# A nanobody against a four helix bundle protein, one candidate at a time

An exposed leucine on one helix of the target, a four helix bundle protein, sat among otherwise mostly polar and charged neighbors. The starting nanobody covered it with side chains from CDR1, CDR2 and the framework, while CDR3 reached across to the next helix. Every structure and binding outcome here was a prediction, with no affinity experiment behind it.

Target: MPFPFEKLDVYHRALSLVDEANKLSLTLKNNVPFSMLDQMNRAALSVPLNISEGCGRWGAKDHIHFFRISRGLVFELVPLIQILQKGGFINSITYQKIYGDLQAIAQMFTGLINSLERKLPVHAT

Starting nanobody: QVQLVESGGGLVQAGGSLRLSCAASGSIVRTYILGWYRQAPGKERELVAAITSGGSEIYADSVKGRFTISRDNAKNTVYLQMNSLKPEDTAVYYCNFQKPGGVRRRRSGYEYWGKGTPVTVSS

Numbering runs sequentially along each chain, not by an antibody scheme, which makes that leucine Leu26. Each candidate was built on the best design so far, called the reference, and compared with it.

## The CDR3 loop

The binder with Arg104 to Phe and Tyr110 to Leu was predicted to underperform the reference by a wide margin. Arg104 had formed a salt bridge with target Glu53, and Tyr110 had only grazed target Phe34. The candidate could not be placed reliably on the target, so neither substitution could be singled out.

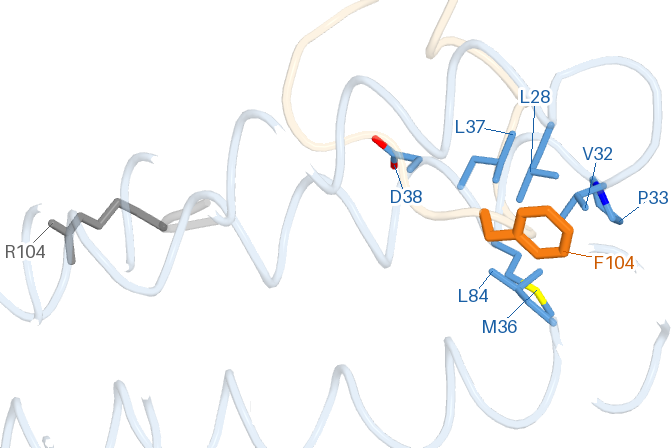
Arg104 to Phe, overlaid on the earlier pose near target Met36, Leu37 and Asp38, with the old side chain gray, the new one orange and target residues blue. The close-ups each come from a single predicted structure, whose polar contacts are dashed; the description keeps to bonds found in a majority of the models.

## CDR2 and target Asp19

The complex formed with Thr52 to Tyr was likely far looser than the reference complex. The binder's threonine had hydrogen bonded to target Asp19 and rested against Asn22. No trustworthy pose emerged with tyrosine, whose ring was probably too large for a position so close to the helix.

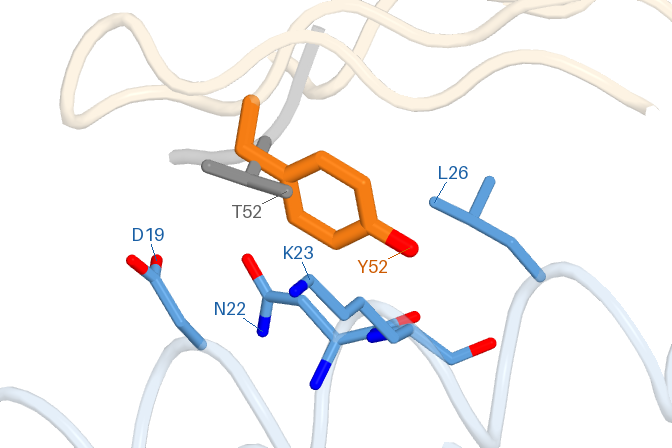
Thr52 to Tyr, overlaid on the earlier pose beside target Asp19, Asn22, Lys23 and Leu26.

Making Thr52 to Pro together with Ser56 to Ala was predicted to destabilize the complex severely. Both original hydroxyls had hydrogen bonded to target Asp19, and neither replacement could do so. The binding mode became uncertain, plausibly because the carboxylate lost its partners, though proline might also have distorted the loop.

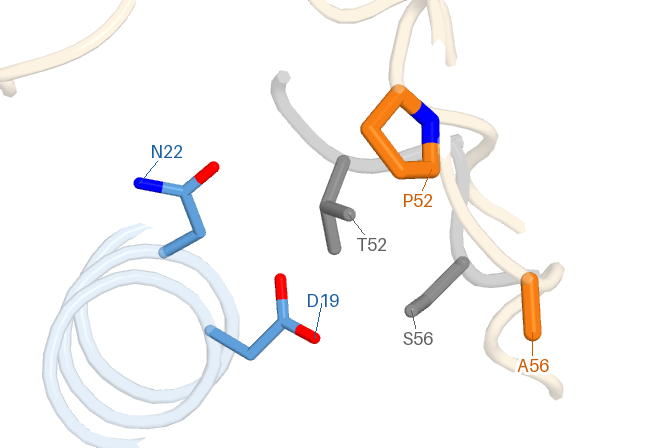
Thr52 to Pro and Ser56 to Ala, overlaid on the earlier pose by target Asp19 and Asn22.

The binder with Gly54 to Met was predicted to outbind the reference. Glycine had hardly reached target Asp19, whereas methionine lay against Leu15, Val18 and Asp19, and binder Thr52 now packed against Asp19 too. A flexible, nonpolar side chain apparently suited this previously uncovered hydrophobic patch. This candidate became the reference.

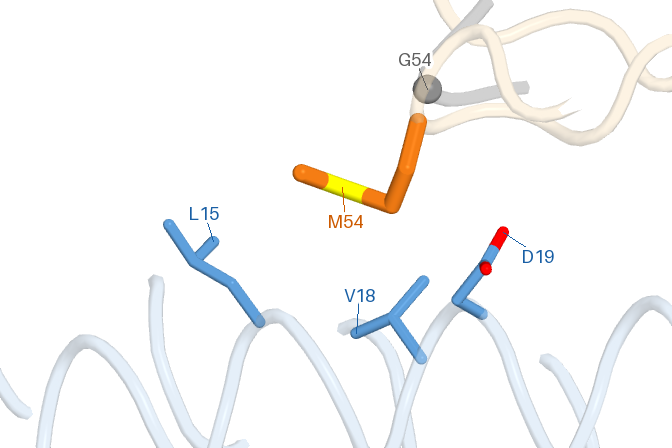
Gly54 to Met with target Leu15, Val18 and Asp19.

## CDR3 along the neighboring helix

The complex bearing Gln98 to Tyr and Pro100 to Asn was likely tighter than the reference complex. Gln98 had hydrogen bonded to target Lys29 and leaned on Phe34. Tyrosine gave up the Lys29 bond but packed against Phe34, Asp38 and Asn41, hydrogen bonding to the latter two. Asn100 touched target Asn41 much as proline had. The contacts pointed toward the tyrosine, but the substitutions were not tested separately. Both were carried forward.

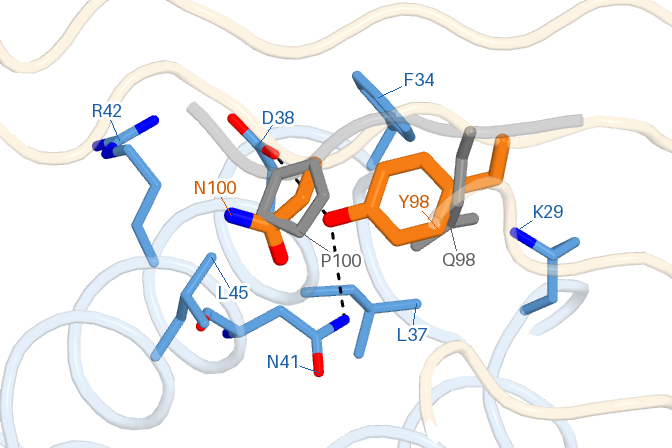
Gln98 to Tyr and Pro100 to Asn among target Lys29, Phe34, Asp38 and Asn41.

Val103 to Asp left the predicted stability of the complex about unchanged. Valine had rested on target Leu45, Ser46 and Leu49, while aspartate only brushed Ser46, and binder Gly101 lost its backbone hydrogen bond to Asp38. Those contacts seemed to contribute little, and the reference stayed.

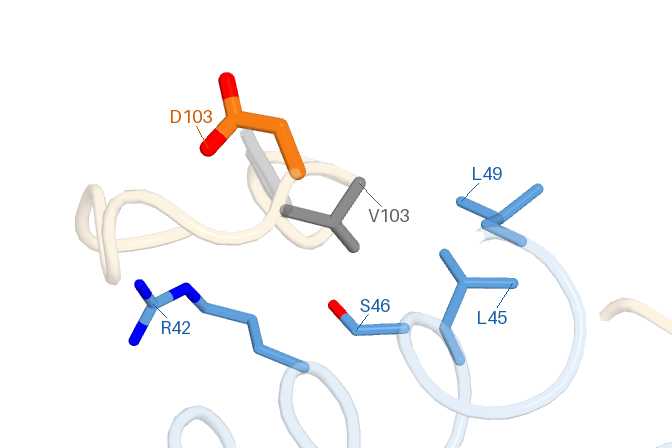
Val103 to Asp near target Leu45, Ser46 and Leu49.

The binder with Val103 to Pro was expected to roughly match the reference. Proline kept the packing on target Ser46 and Leu49 and added a backbone hydrogen bond to Ser46, but lost Leu45, while binder Asn100 came away from Asn41. The position looked tolerant of quite different chemistry, and valine was retained.

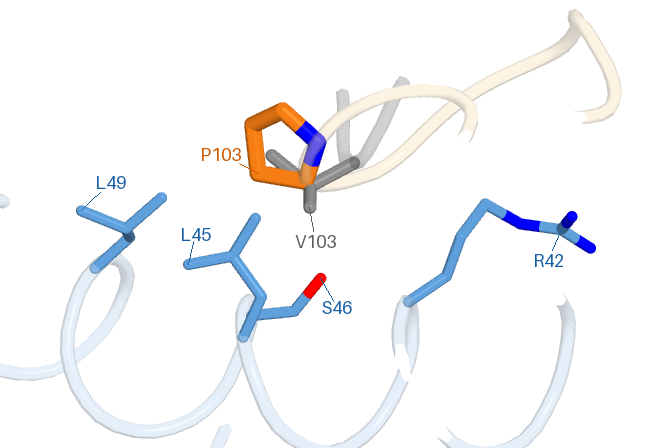
Val103 to Pro near target Leu45, Ser46 and Leu49.

## The CDR2 tip and the flanks of CDR3

The complex formed with Met54 to Asp and Gly109 to Tyr was likely far looser than the reference complex. Met54 had covered target Leu15, Val18 and Asp19, and the Gly109 backbone had hydrogen bonded to Asp38. There was no dependable pose to inspect. Repulsion between the new aspartate and Asp19, or crowding by the tyrosine, could each have been responsible.

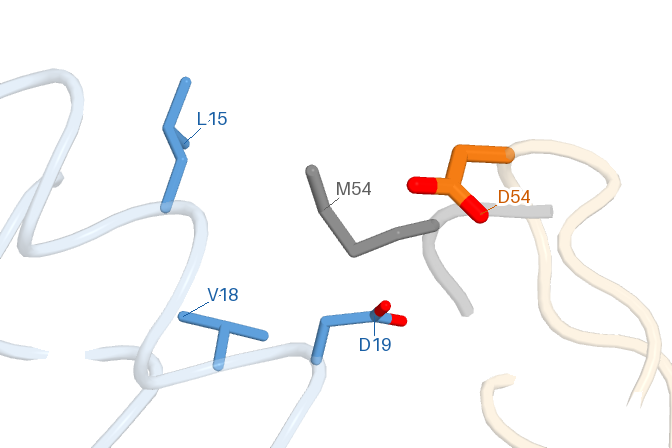
Met54 to Asp, overlaid on the earlier pose by target Leu15, Val18 and Asp19.

Met54 to Arg with Gly102 to Val was predicted to destabilize the complex. Arginine still lay on target Leu15 and Asp19, but lost Val18 and formed no salt bridge. Val102 skimmed target Arg42, Leu45, Ser46 and Leu49, where glycine had skimmed only Arg42. Binder residues 100 and 103 gained contacts, while Thr52 lost its packing on Asp19 and Tyr98 its bond to Asn41. Poorer hydrophobic coverage at 54 was one possible cause, and the pair was dropped.

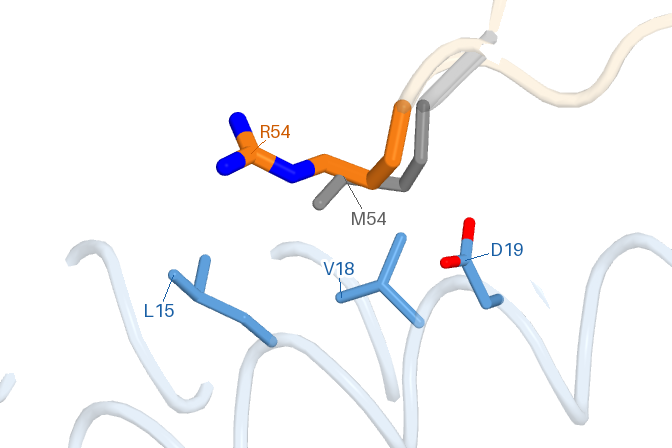
Met54 to Arg with target Leu15, Val18 and Asp19.

The binder with Asn96 to Arg was predicted to fall far short of the reference. Asparagine had packed against target Lys29, while arginine made only glancing contact with Ser25, Leu26, Phe34 and Leu37. Binder Tyr98 lost its hold on Asp38 and bonded to the Leu37 backbone, and Asn100 left Asn41. A long, positive side chain beside the target's lysine probably unsettled the base of CDR3.

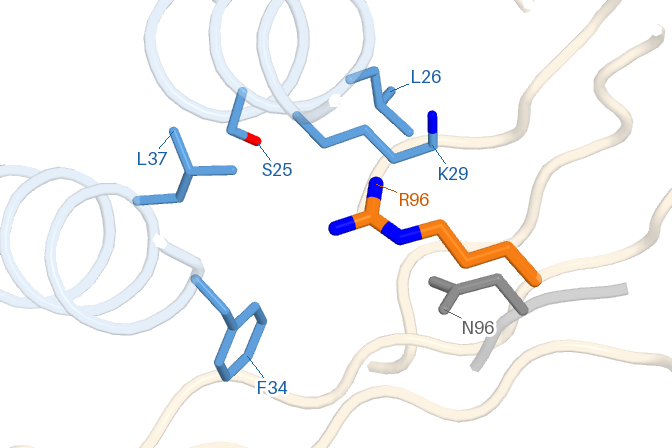
Asn96 to Arg among target Ser25, Leu26, Lys29, Phe34 and Leu37.

The complex bearing Met54 to Asp and Ser56 to Tyr was likely much looser than the reference complex. The pair removed both the methionine's packing and the serine's hydrogen bond to target Asp19, and no credible pose was found. Both candidates carrying Asp54 had now fared badly, consistent with charge repulsion, but each had carried another substitution.

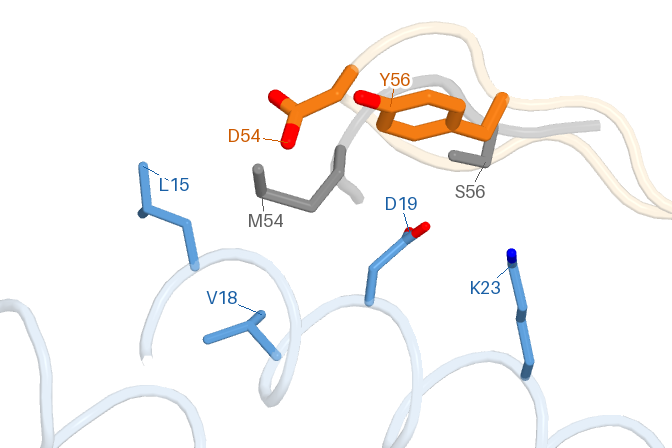
Ser56 to Tyr and Met54 to Asp, overlaid on the earlier pose by target Leu15, Val18, Asp19 and Lys23.

## CDR3 around target Lys29 and Arg42

Glu111 to Phe was predicted to destabilize the complex greatly. Glutamate had formed a salt bridge with target Lys29 and packed against Phe34, and phenylalanine kept only the packing. Binder Asn96 picked up a hydrogen bond to Lys29, while Tyr98 lost its bond to Asn41 and Asn100 its packing there. A neutral partner apparently could not replace the lysine's counter-charge.

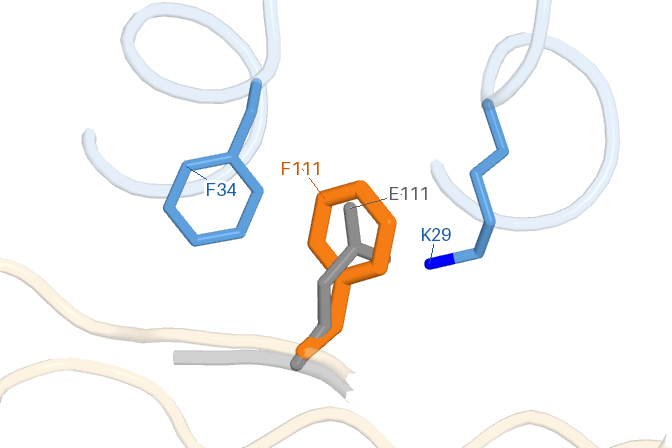
Glu111 to Phe with target Lys29 and Phe34.

The binder with Val103 to Ser and Arg107 to Gln was predicted to bind about as well as the reference. Serine traded valine's packing for a light touch on target Ser46. Position 107 lost its backbone hydrogen bond to target Arg42, although binder Asn100 now packed against that arginine. Neither original side chain appeared essential, and the reference was unchanged.

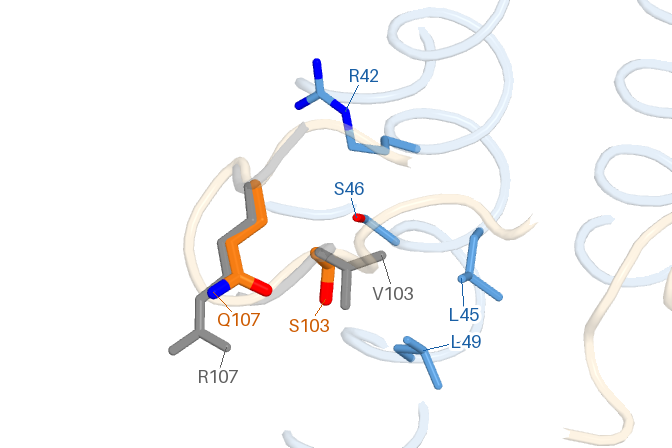
Val103 to Ser and Arg107 to Gln near target Arg42, Leu45, Ser46 and Leu49.

The complex formed with Glu111 to Trp was likely far looser than the reference complex. Tryptophan packed against both target Lys29 and Phe34, but the salt bridge was gone. Binder Asn96, Arg105 and Ser108 gained hydrogen bonds, while Thr52 and Asn96 lost packing and Tyr98 lost its Asn41 bond. With two aromatics giving the same result, the negative charge looked like the important feature.

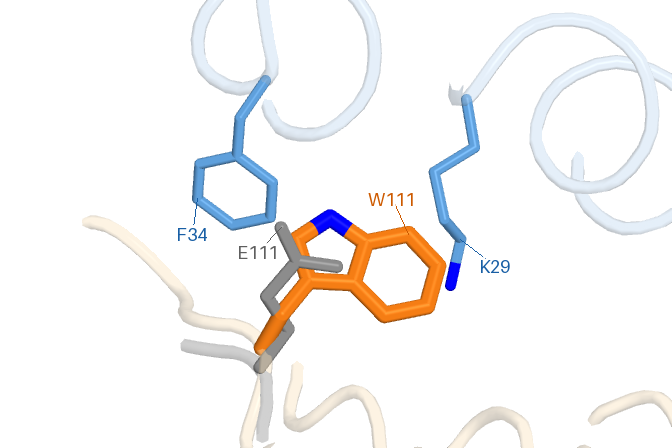
Glu111 to Trp with target Lys29 and Phe34.

Asn100 to Tyr with Arg104 to Pro was predicted to stabilize the complex. Where asparagine had packed only on target Asn41, tyrosine covered Asn41, Arg42 and Leu45 and hydrogen bonded to Asn22, bridging the two helices. Pro104 gave up the Glu53 salt bridge, but packed on target Arg42 and Leu45 and made a backbone hydrogen bond to Arg42. Binder Arg105 also settled against Leu73.

The new packing, perhaps helped by a stiffer loop, seemed to outweigh the losses, which included binder Met54's contact with Val18, Tyr98's bond to Asn41 and Gly101's bond to Asp38. The credit belonged to the pair, and this candidate became the reference.

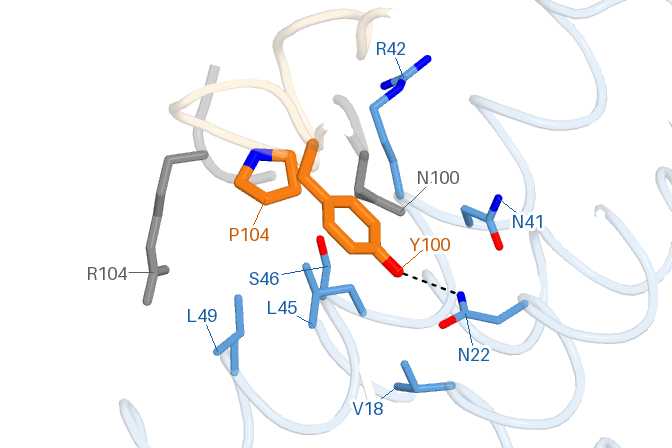
Asn100 to Tyr and Arg104 to Pro among target Asn22, Asn41, Arg42 and Leu45.

## CDR2 and the outer turn of CDR3

The binder with Thr52 to Tyr and Arg106 to Trp was predicted to underperform the reference badly. Thr52 had been bonded to target Asp19 and packed against Asp19 and Asn22, whereas Arg106 had no lasting contact. The candidate found no reliable pose. Tyr52 had done the same alone, making it the likelier cause.

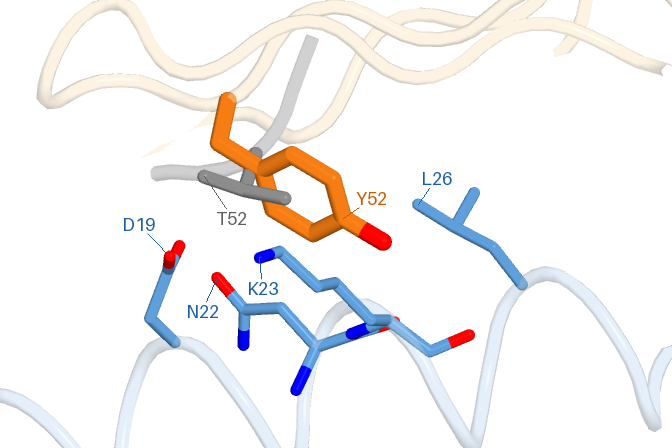
Thr52 to Tyr, overlaid on the earlier pose beside target Asp19, Asn22, Lys23 and Leu26.

The complex bearing Arg105 to Gln was likely looser than the reference complex. Arginine had lain along target Ser46 and Leu73 and formed a salt bridge with Glu76. Glutamine made no persistent contact, and binder Pro104 lost its grip on Arg42 and Leu45, although Tyr98 regained its Asn41 bond. The arginine's reach and charge probably held this turn down, so it was kept.

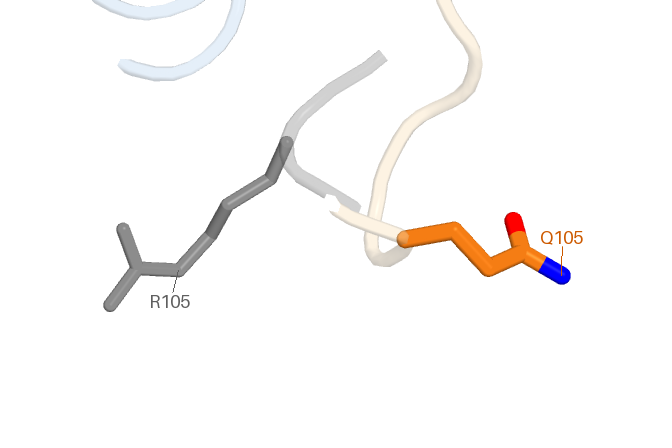
Arg105 to Gln, with the old binder overlaid on the new pose and no target residue near enough to draw.

Thr52 to Arg was predicted to destabilize the complex drastically. In principle, arginine could have replaced threonine's hydrogen bond to target Asp19 with a salt bridge, but no convincing pose appeared. As with tyrosine, the likely problem was too little room.

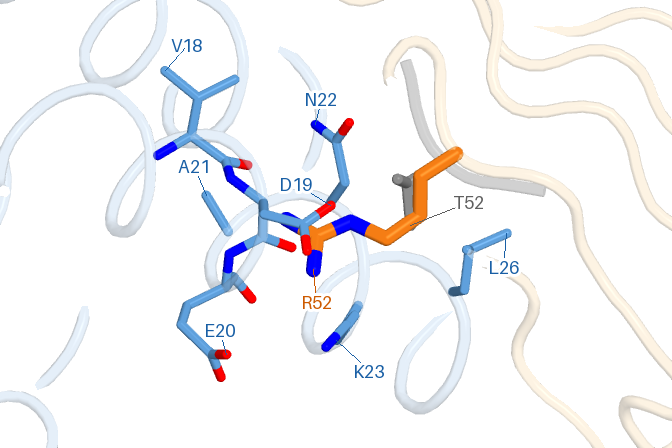
Thr52 to Arg, overlaid on the earlier pose by target Asp19, Asn22, Lys23 and Leu26.

## The whole interface

The best design carried Gly54 to Met, Gln98 to Tyr, Pro100 to Tyr (by way of Asn) and Arg104 to Pro. It was predicted to bind far better than the starting nanobody, with a confidently modelled interface.

Final nanobody: QVQLVESGGGLVQAGGSLRLSCAASGSIVRTYILGWYRQAPGKERELVAAITSMGSEIYADSVKGRFTISRDNAKNTVYLQMNSLKPEDTAVYYCNFYKYGGVPRRRSGYEYWGKGTPVTVSS

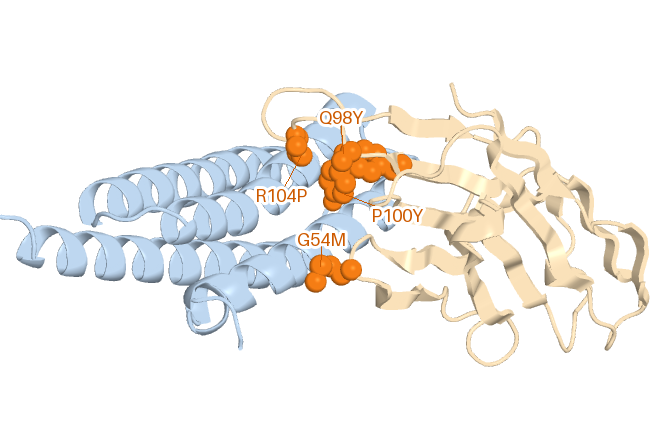
The final complex, with the target pale blue, the binder pale orange and the side chains that differ from the start as orange spheres.

Target Leu26 remained covered by binder Ile33, Leu47 and Ala50, with framework Tyr37, Arg45 and Trp113 engaging the stretch from Leu26 to Asn30. None of these binder positions was varied.

Around that core, the predictions favored a small hydroxyl side chain at binder position 52 for target Asp19, with Ser56 retained beside it, and a nonpolar methionine at 54 for Leu15. Target Lys29 was best served by a compact, neutral Asn96 and an acidic Glu111. Along the helix carrying target Asp38, Asn41, Arg42 and Leu45, the favored combination was tyrosines at 98 and 100, offering both packing and hydrogen bonds, with proline at 104 and Arg105 reaching to target Glu76. Position 103 was forgiving.

The predictions argued against bulk at 52, arginine at 96, aromatics in place of Glu111 and glutamine in place of Arg105. Charge at 54 also looked unfavorable, although it was only ever tried alongside another substitution.